The site on the response regulator DivK posed a problem of mixed chemistry. Leucine, isoleucine, phenylalanine and proline side chains lay among amides and charges of both signs, so a binder had to cover nonpolar surface without stranding the polar groups beside it. All structures and binding outcomes here were computed, and none was checked by experiment.

Target sequence: MRKIVLVEDNEINAKLIRDFLKFKGYDVIIVTSGLDAKEIVLKELPKLILMDIQLFGMSGIEAAKSIKEDPILKNIPIIAVSAFSKEKLEEKDLSEFFIDYVEKPIDFQSFGLKIEKFMV

Starting binder, an 86-residue miniprotein: NEEEEEEEELILEELLKQMIAQLRRRREERGEEPNEEEDARIARRLVESLKEKYGSKMPFPKFLVALMEKFQALLAEDEERRRRRQ

Folding the sequences together gives this model.
Amino acid sequence: MRKIVLVEDNEINAKLIRDFLKFKGYDVIIVTSGLDAKEIVLKELPKLILMDIQLFGMSGIEAAKSIKEDPILKNIPIIAVSAFSKEKLEEKDLSEFFIDYVEKPIDFQSFGLKIEKFMV
Amino acid sequence: NEEEEEEEELILEELLKQMIAQLRRRREERGEEPNEEEDARIARRLVESLKEKYGSKMPFPKFLVALMEKFQALLAEDEERRRRRQ
Repeated sequence: MRKIVLVEDNEINAKLIRDFLKFKGYDVIIVTSGLDAKEIVLKELPKLILMDIQLFGMSGIEAAKSIKEDPILKNIPIIAVSAFSKEKLEEKDLSEFFIDYVEKPIDFQSFGLKIEKFMV
Repeated sequence: NEEEEEEEELILEELLKQMIAQLRRRREERGEEPNEEEDARIARRLVESLKEKYGSKMPFPKFLVALMEKFQALLAEDEERRRRRQ
């Protein structure tokens, strides 16, 4: 199963990331609201979640916490996607919810390598 | 087809905005005056040069990979040049 759930409320950026991932052979489900993220993840049971931490209505951090609290979902890895620099994210100590993070604009070569580790 | 080309242009516009935003953040982090015109020119020139070299000759996802590799190289060269002047 090569399924990824992408939580991103910018539709064009979501298409950008999805198109790259589809080119690499992954199935991508786009979720445009953090409020819907847990429900969709429970339905789809993806191998990986990509979570924009800056979402309207609910922060990506809150959505990730909600997923990690669920005993069915807690082992699904979550990678943060953010406009913030890597150093700024590490200062916030987000490792409790996110296994890794990616800064926008995405460096697709390194991003592809990060994704591969979770899709075996 | 025309729908794919239109979507590709929207995606390039979004990526260009993100590139410009990162250039702006790096100026701010360096304590430099904002220069939106120069940042936009740098990003647009990069996109244009790759479109001229590869425009219709590679799949769009590969084009995006090449574009971001060049952008990251540009950022790295700029950071190294700044370090040498200090």

The binder met the target with its first and third helices. Each step was compared with the parent sequence, the best design up to that point.

The first step evaluated methionine in place of Glu7 and alanine in place of Leu64. In the first helix, Glu7 had formed a salt bridge with target Arg18, close to the like charge of Asp19; in the third, Leu64 had rested on target Phe108. This binder was predicted to bind more weakly than the parent. Met7 lay against target Ile12 and Lys15, while Ala64 had no lasting partner. Either the lost ion pair or the lost nonpolar contact could have been responsible.

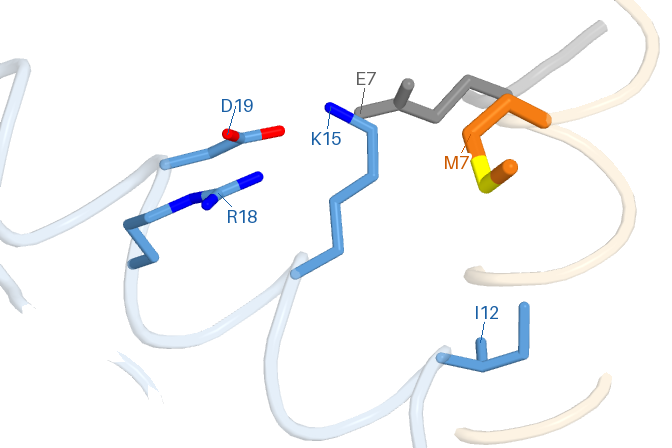
Methionine in place of binder Glu7 near target Ile12, Lys15, Arg18 and Asp19, with the old side chain gray, the new one orange and target residues blue. Throughout, dashed lines are the polar contacts of just the one model drawn; the text goes by what most predictions agree on, which may be fewer bonds.

Next came alanine in place of Glu14, a first-helix residue that had hydrogen-bonded to target Asn10 and lain against Ile12 and Asn13. Introducing it sharply decreased the predicted affinity. Ala14 only grazed target Ile12 and Asn13, suggesting that this position needed the reach of glutamate, its polar tip, or both.

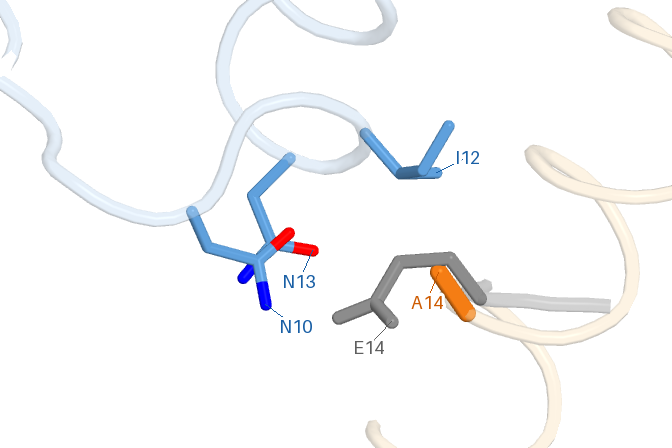
Alanine in place of binder Glu14, with target Asn10, Ile12 and Asn13.

Binder Arg25, farther along that helix, had paired with target Glu103 and hydrogen-bonded to the backbone of Ala83 and Lys104. With tryptophan in its place, the modelled binding was much looser. Trp25 settled against target Ser85 and kept none of those polar interactions, presumably because a neutral ring could not stand in for a cation beside a carboxylate.

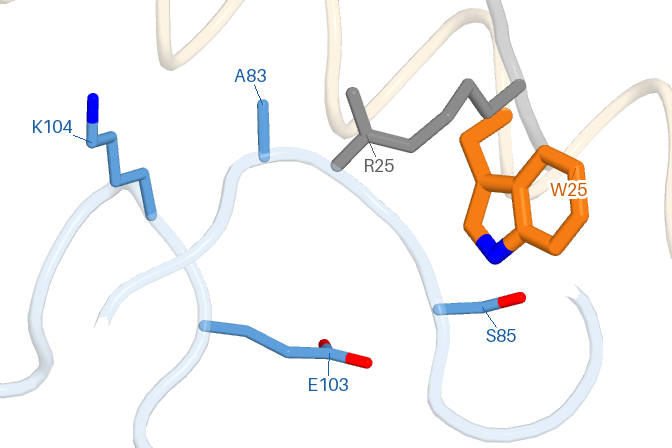
Tryptophan in place of binder Arg25, with target Ala83, Ser85, Glu103 and Lys104.

In the third helix, Pro61 had leaned on target Phe23. When tryptophan was present in its place, the binder's predicted hold loosened. Trp61 still met Phe23, but binder Lys62 lost that ring and binder Val65 lost target Phe20. The bulky indole may have crowded its neighbors off the aromatic patch.

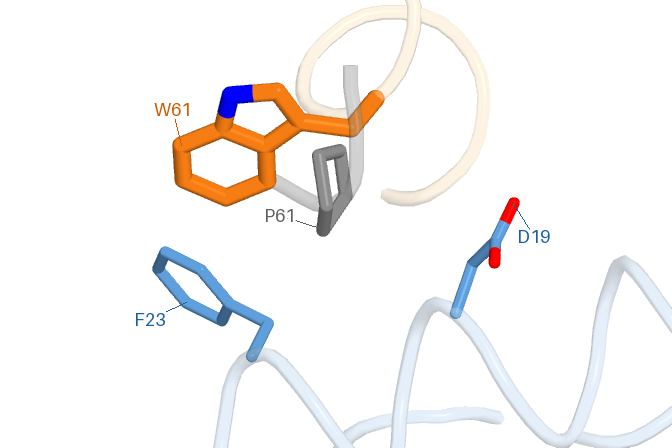
Tryptophan in place of binder Pro61, with target Asp19 and Phe23.

The following step put isoleucine in place of binder Leu15 and aspartate in place of Gln18. Leu15 had brushed target Leu16 and Pro105, while Gln18 had hydrogen-bonded to target Asn13 and touched Lys104 and Pro105. Swapping them in left a far weaker predicted binder, which could not be placed reliably on the target. Burying a carboxylate may have been costly, though the branched isoleucine could also have contributed.

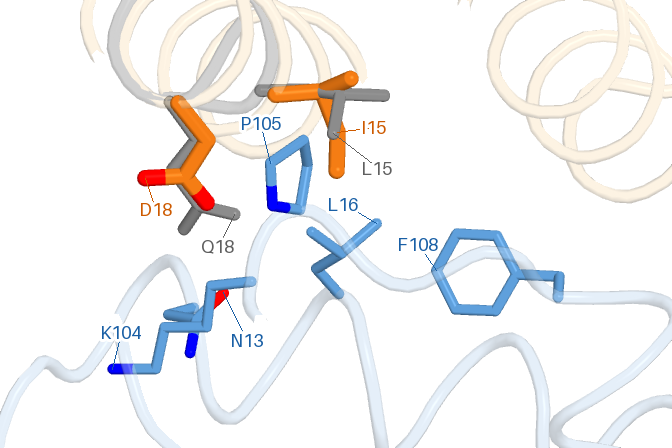
Aspartate and isoleucine in place of binder Gln18 and Leu15, laid onto the parent's pose, with target Asn13, Leu16, Lys104, Pro105 and Phe108.

Glutamate was then tried in place of Arg25, the partner of target Glu103, with isoleucine in place of Leu64, which had touched target Phe108. Relative to the parent, the pair was predicted to bind worse. Ile64 kept its contact, whereas Glu25 paired with target Lys88 instead. Charge reversal beside Glu103 seemed the likelier cause, although it was not tested alone.

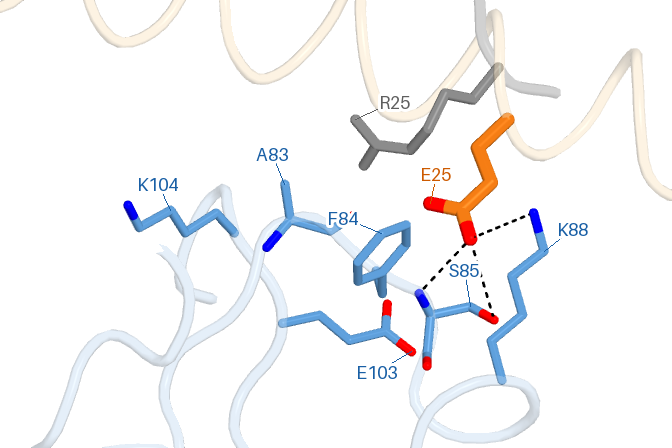
Glutamate in place of binder Arg25, with target Ala83, Phe84, Ser85, Lys88, Glu103 and Lys104.

The next step evaluated glutamate in place of Gln72, a third-helix residue resting on target Asp107. This binder was predicted to bind about as strongly as the parent, which was retained. The pose shifted, with Glu72 touching target Gln109 and lying near the like charge of Asp107. Any repulsion may have been offset as binder Leu15 gained contact with target Leu16 and Phe108.

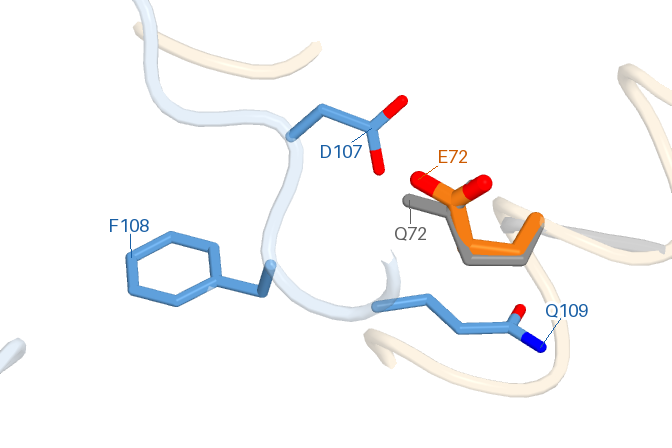
Glutamate in place of binder Gln72, the old binder laid onto the new pose, with target Asp107, Phe108 and Gln109.

Leucine in place of Phe71 was combined with methionine in place of Gln72; the old residues had touched target Pro105 and Asp107, respectively. Introducing them decreased the computed affinity. Met72 stayed on Asp107, but Leu71 scarcely reached Pro105. Aromatic rings stack well on proline, so that loss was a plausible cause, though not an isolated one.

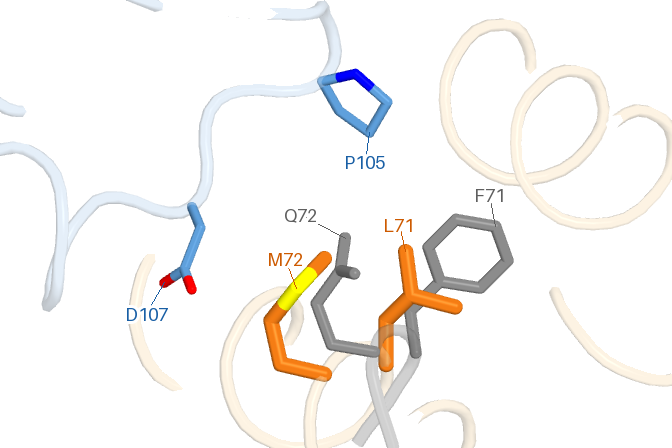
Methionine and leucine in place of binder Gln72 and Phe71, with target Pro105 and Asp107.

Binder Leu10 had covered target Ile12, and Arg25 had engaged target Glu103 and the nearby backbone. With tryptophan in place of Leu10 and methionine in place of Arg25, the modelled binding was looser. Trp10 remained on Ile12, and Met25 lay against target Phe84 and Ser85. Those contacts apparently did not repay the missing salt bridge, though the tryptophan may have carried its own cost.

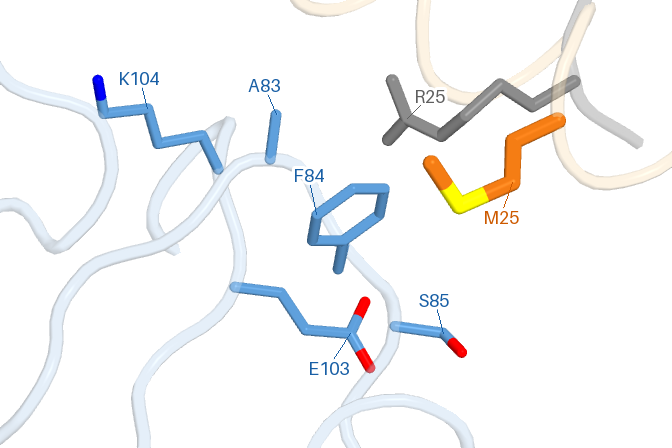
Methionine in place of binder Arg25, with target Ala83, Phe84, Ser85, Glu103 and Lys104.

Ile11, in the first helix, had nestled against target Lys15 and Leu16. When asparagine was present in its place, the predicted hold loosened greatly. Asn11 kept only Leu16. A small polar amide was probably a poor cover for a leucine and the hydrocarbon stem of a lysine.

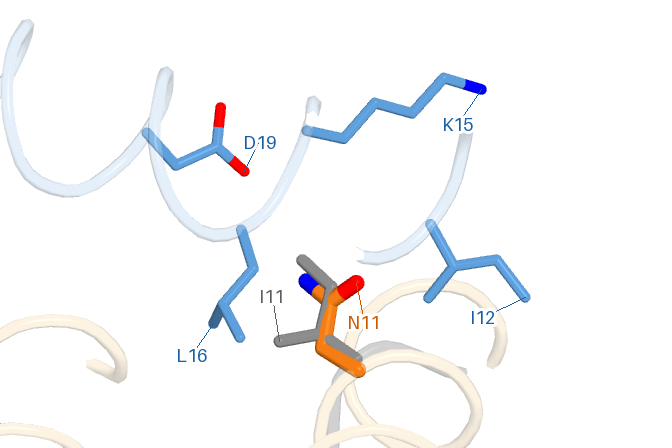
Asparagine in place of binder Ile11, with target Ile12, Lys15, Leu16 and Asp19.

Glutamate in place of binder Gln18 came with methionine in place of Glu69. Gln18 had met target Asn13, Lys104 and Pro105, while Glu69, in the third helix, had only skimmed target Gln109. Swapping in the pair left a far weaker predicted binder with no dependable placement. Both variants with an acid at binder position 18 had now fared this way, hinting that negative charge was unwelcome there, although each carried another replacement.

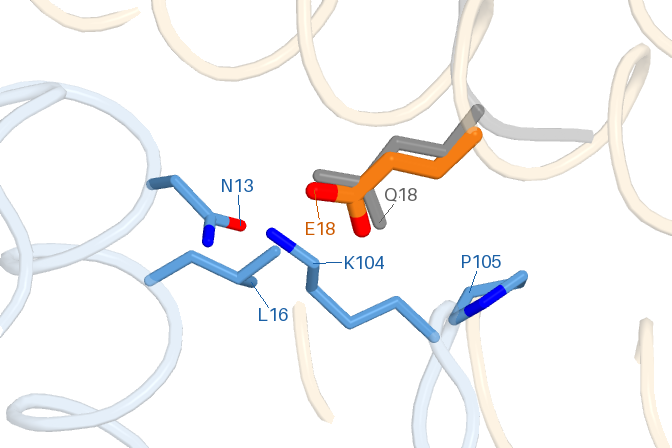
Glutamate in place of binder Gln18, with target Asn13, Leu16, Lys104 and Pro105.

Tyrosine in place of Glu14 and methionine in place of binder Gln18 altered the residues that had hydrogen-bonded to target Asn10 and Asn13, respectively. Relative to the parent, this design was predicted to bind far worse, and its position on the target was uncertain. Losing both polar partners of the asparagines was a possible reason, as was the bulk of tyrosine.

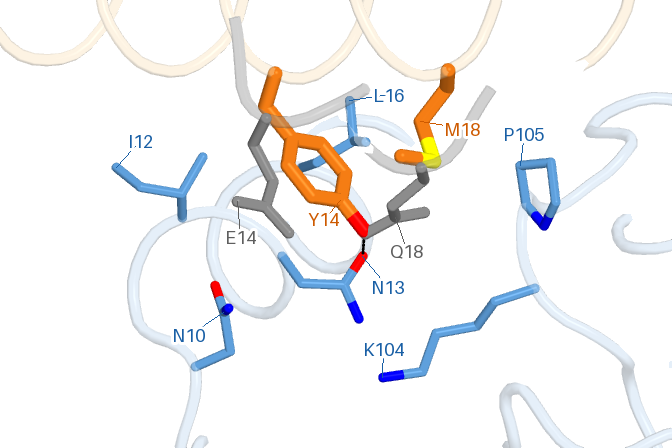
Tyrosine and methionine in place of binder Glu14 and Gln18, with target Asn10, Ile12, Asn13, Leu16, Lys104 and Pro105.

The next step evaluated lysine in place of Arg25, which had bound target Glu103 and nearby backbone, and aspartate in place of Glu69, which had skimmed target Gln109. This binder was predicted to bind more strongly and became the parent sequence. Lys25 kept the salt bridge without the backbone hydrogen bonds, and Asp69 made no lasting contact. The pose shifted: binder Glu14 and Leu15 settled on target Leu16, and Glu7 paired with target Lys15, away from Asp19. Keeping a cation while the helix reseated may have helped, but neither replacement could be credited alone.

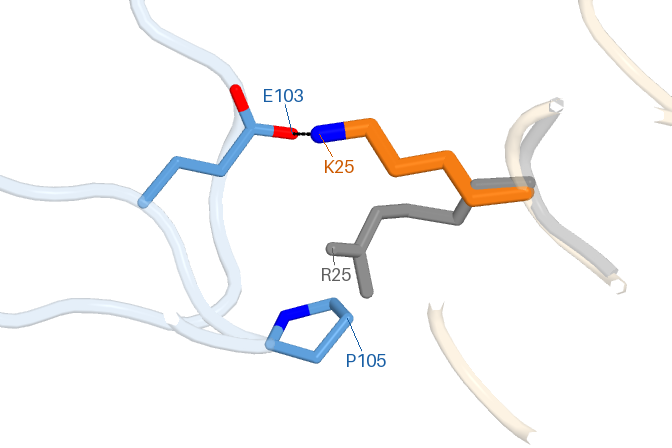
Lysine in place of binder Arg25, the old binder laid onto the new pose, with target Glu103 and Pro105.

In this parent, Glu7 paired with target Lys15, and Met68, in the third helix, lay against target Phe20 and Phe108. Introducing serine in place of Glu7 and tyrosine in place of Met68 sharply decreased the predicted affinity. Ser7 hardly reached Lys15. Tyr68 hydrogen-bonded to the backbone of target Ile106 and Phe108 and touched Asp107 and Phe108, but left Phe20. The new bonds apparently could not make up for the lost ion pair and altered nonpolar fit.

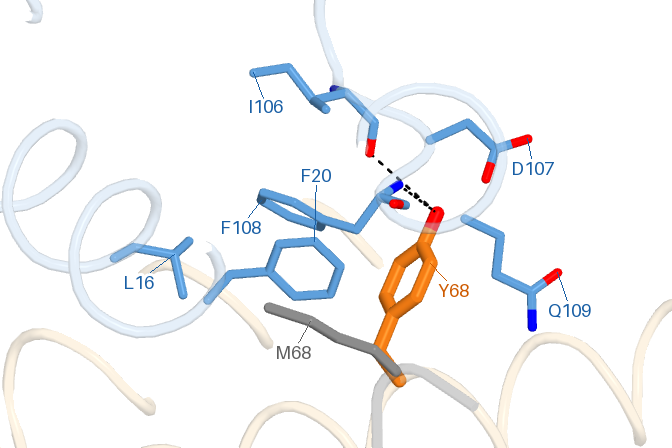
Tyrosine in place of binder Met68, with target Leu16, Phe20, Ile106, Asp107, Phe108 and Gln109.

Binder Pro61 now only grazed target Phe23. With leucine in its place, the modelled binding was tighter, and this design became the parent. Leu61 rested against target Asp19, and binder Glu7 regained its salt bridge with target Arg18. Leucine may have supplied reach that proline lacked without the crowding suspected for tryptophan, although those two were tested on different parents.

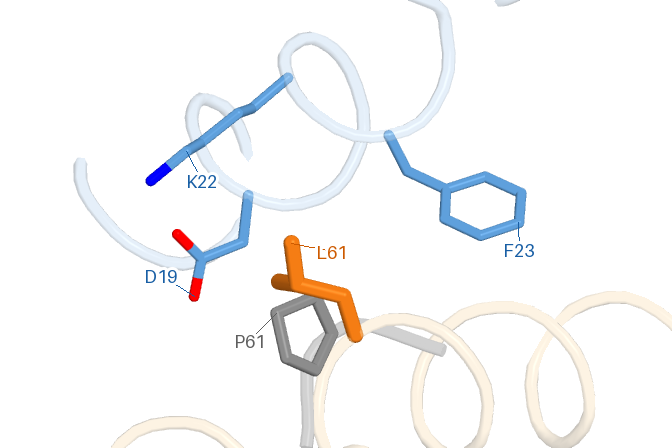
Leucine in place of binder Pro61, with target Asp19, Lys22 and Phe23.

The neighboring Lys62 had lain against target Phe23. When glutamate was present in its place, the predicted hold loosened greatly. Glu62 found no lasting partner, the pose shifted, and binder Glu7 lost target Arg18. A lysine's long stem and positive tip suit an aromatic ring, which a carboxylate probably could not match.

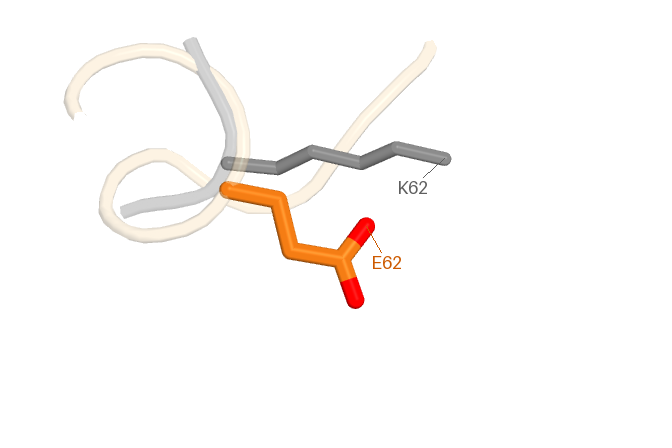
Glutamate in place of binder Lys62, with the old binder laid onto the new pose and no target residue near enough to draw.

Phenylalanine was then put in place of Leu10, which had covered target Ile12, and alanine in place of Lys25, the partner of target Glu103. Swapping these in left a far weaker predicted binder whose placement was unreliable. The result fitted a need for positive charge at binder position 25, though the added ring could have shared the blame.

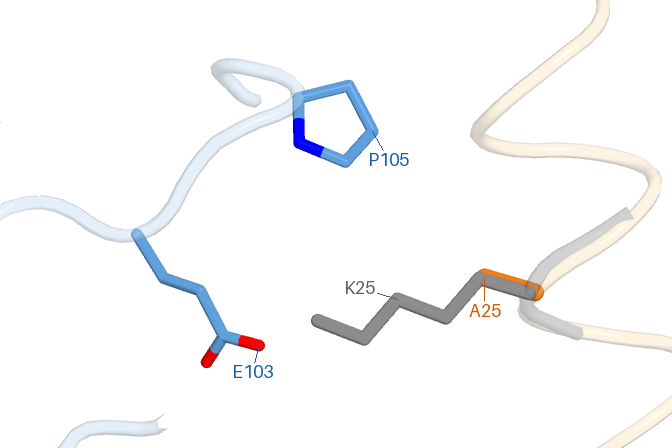
Alanine in place of binder Lys25, laid onto the parent's pose, with target Glu103 and Pro105.

Asparagine in place of binder Gln18, which had hydrogen-bonded to target Asn13, came with phenylalanine in place of Ala66, a third-helix residue with no regular target contact. Relative to the parent, the pair was predicted to bind better, and both were carried forward. Asn18 hydrogen-bonded to the backbone of target Ile106, and binder Leu61 extended onto target Lys22 and Phe23. The shorter neutral amide may have suited that loop, but an indirect effect of Phe66, which also stayed clear of the target, could not be excluded.

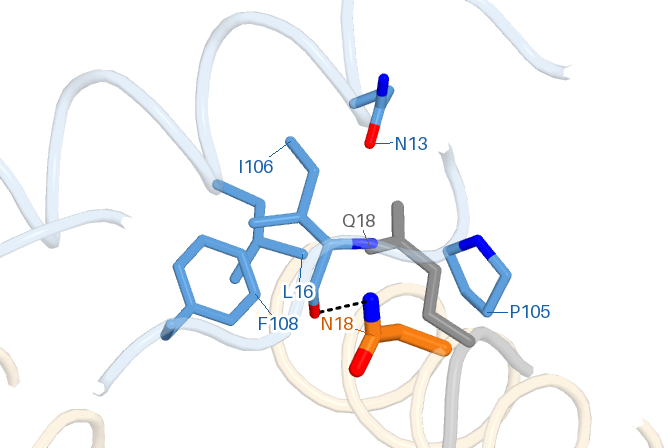
Asparagine in place of binder Gln18, with target Asn13, Leu16, Pro105, Ile106 and Phe108.

Another step evaluated alanine in place of Leu64, which by then rested on target Leu16. This binder was predicted to bind more weakly, so the parent was kept. Ala64 made no lasting contact, suggesting that a methyl group was too short to reach the nonpolar surface.

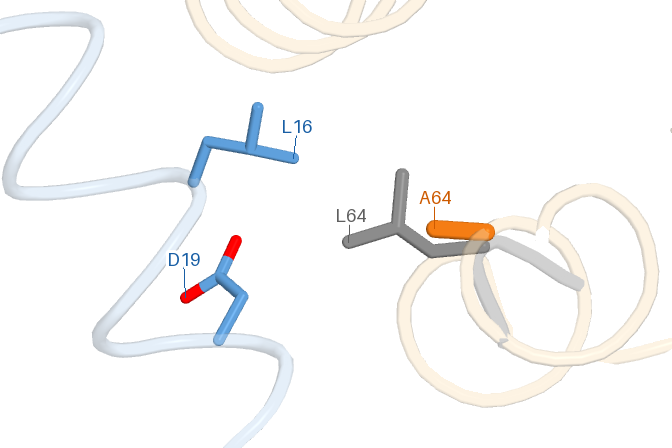
Alanine in place of binder Leu64, with target Leu16 and Asp19.

The best design overall carried Asn18, Lys25, Leu61, Phe66 and Asp69. It was predicted to bind far better than the starting binder, with a confidently modelled interface.

Final sequence: NEEEEEEEELILEELLKNMIAQLRKRREERGEEPNEEEDARIARRLVESLKEKYGSKMPFLKFLVFLMDKFQALLAEDEERRRRRQ

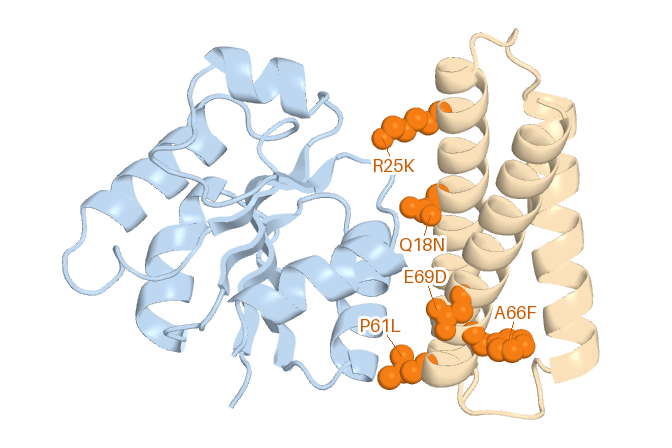
The final complex, with the target pale blue, the binder pale orange and side chains that differ from the start as orange spheres.

The predictions favored a nonpolar center with matched polar groups around it. Binder Ile11 and Leu64 needed enough hydrocarbon to cover target Leu16, while Leu10 lay on target Ile12 and Met68 on target Phe20 and Phe108. Near target Phe23, a medium aliphatic residue suited binder position 61, and lysine suited position 62. Glutamate was favored over alanine at binder position 14, against target Ile12 and Asn13. With less certainty, because they were changed in pairs, binder position 7 preferred an acid facing target Lys15 and Arg18, and position 18 a neutral amide. Every design without a cation at position 25 to meet target Glu103 fell behind its parent, whereas position 72 tolerated an acid. The predictions argued against tryptophan at binder positions 25 and 61, a small polar residue at 11, alanine at 14 or 64, and negative charge at 62 and probably at 18 and 25.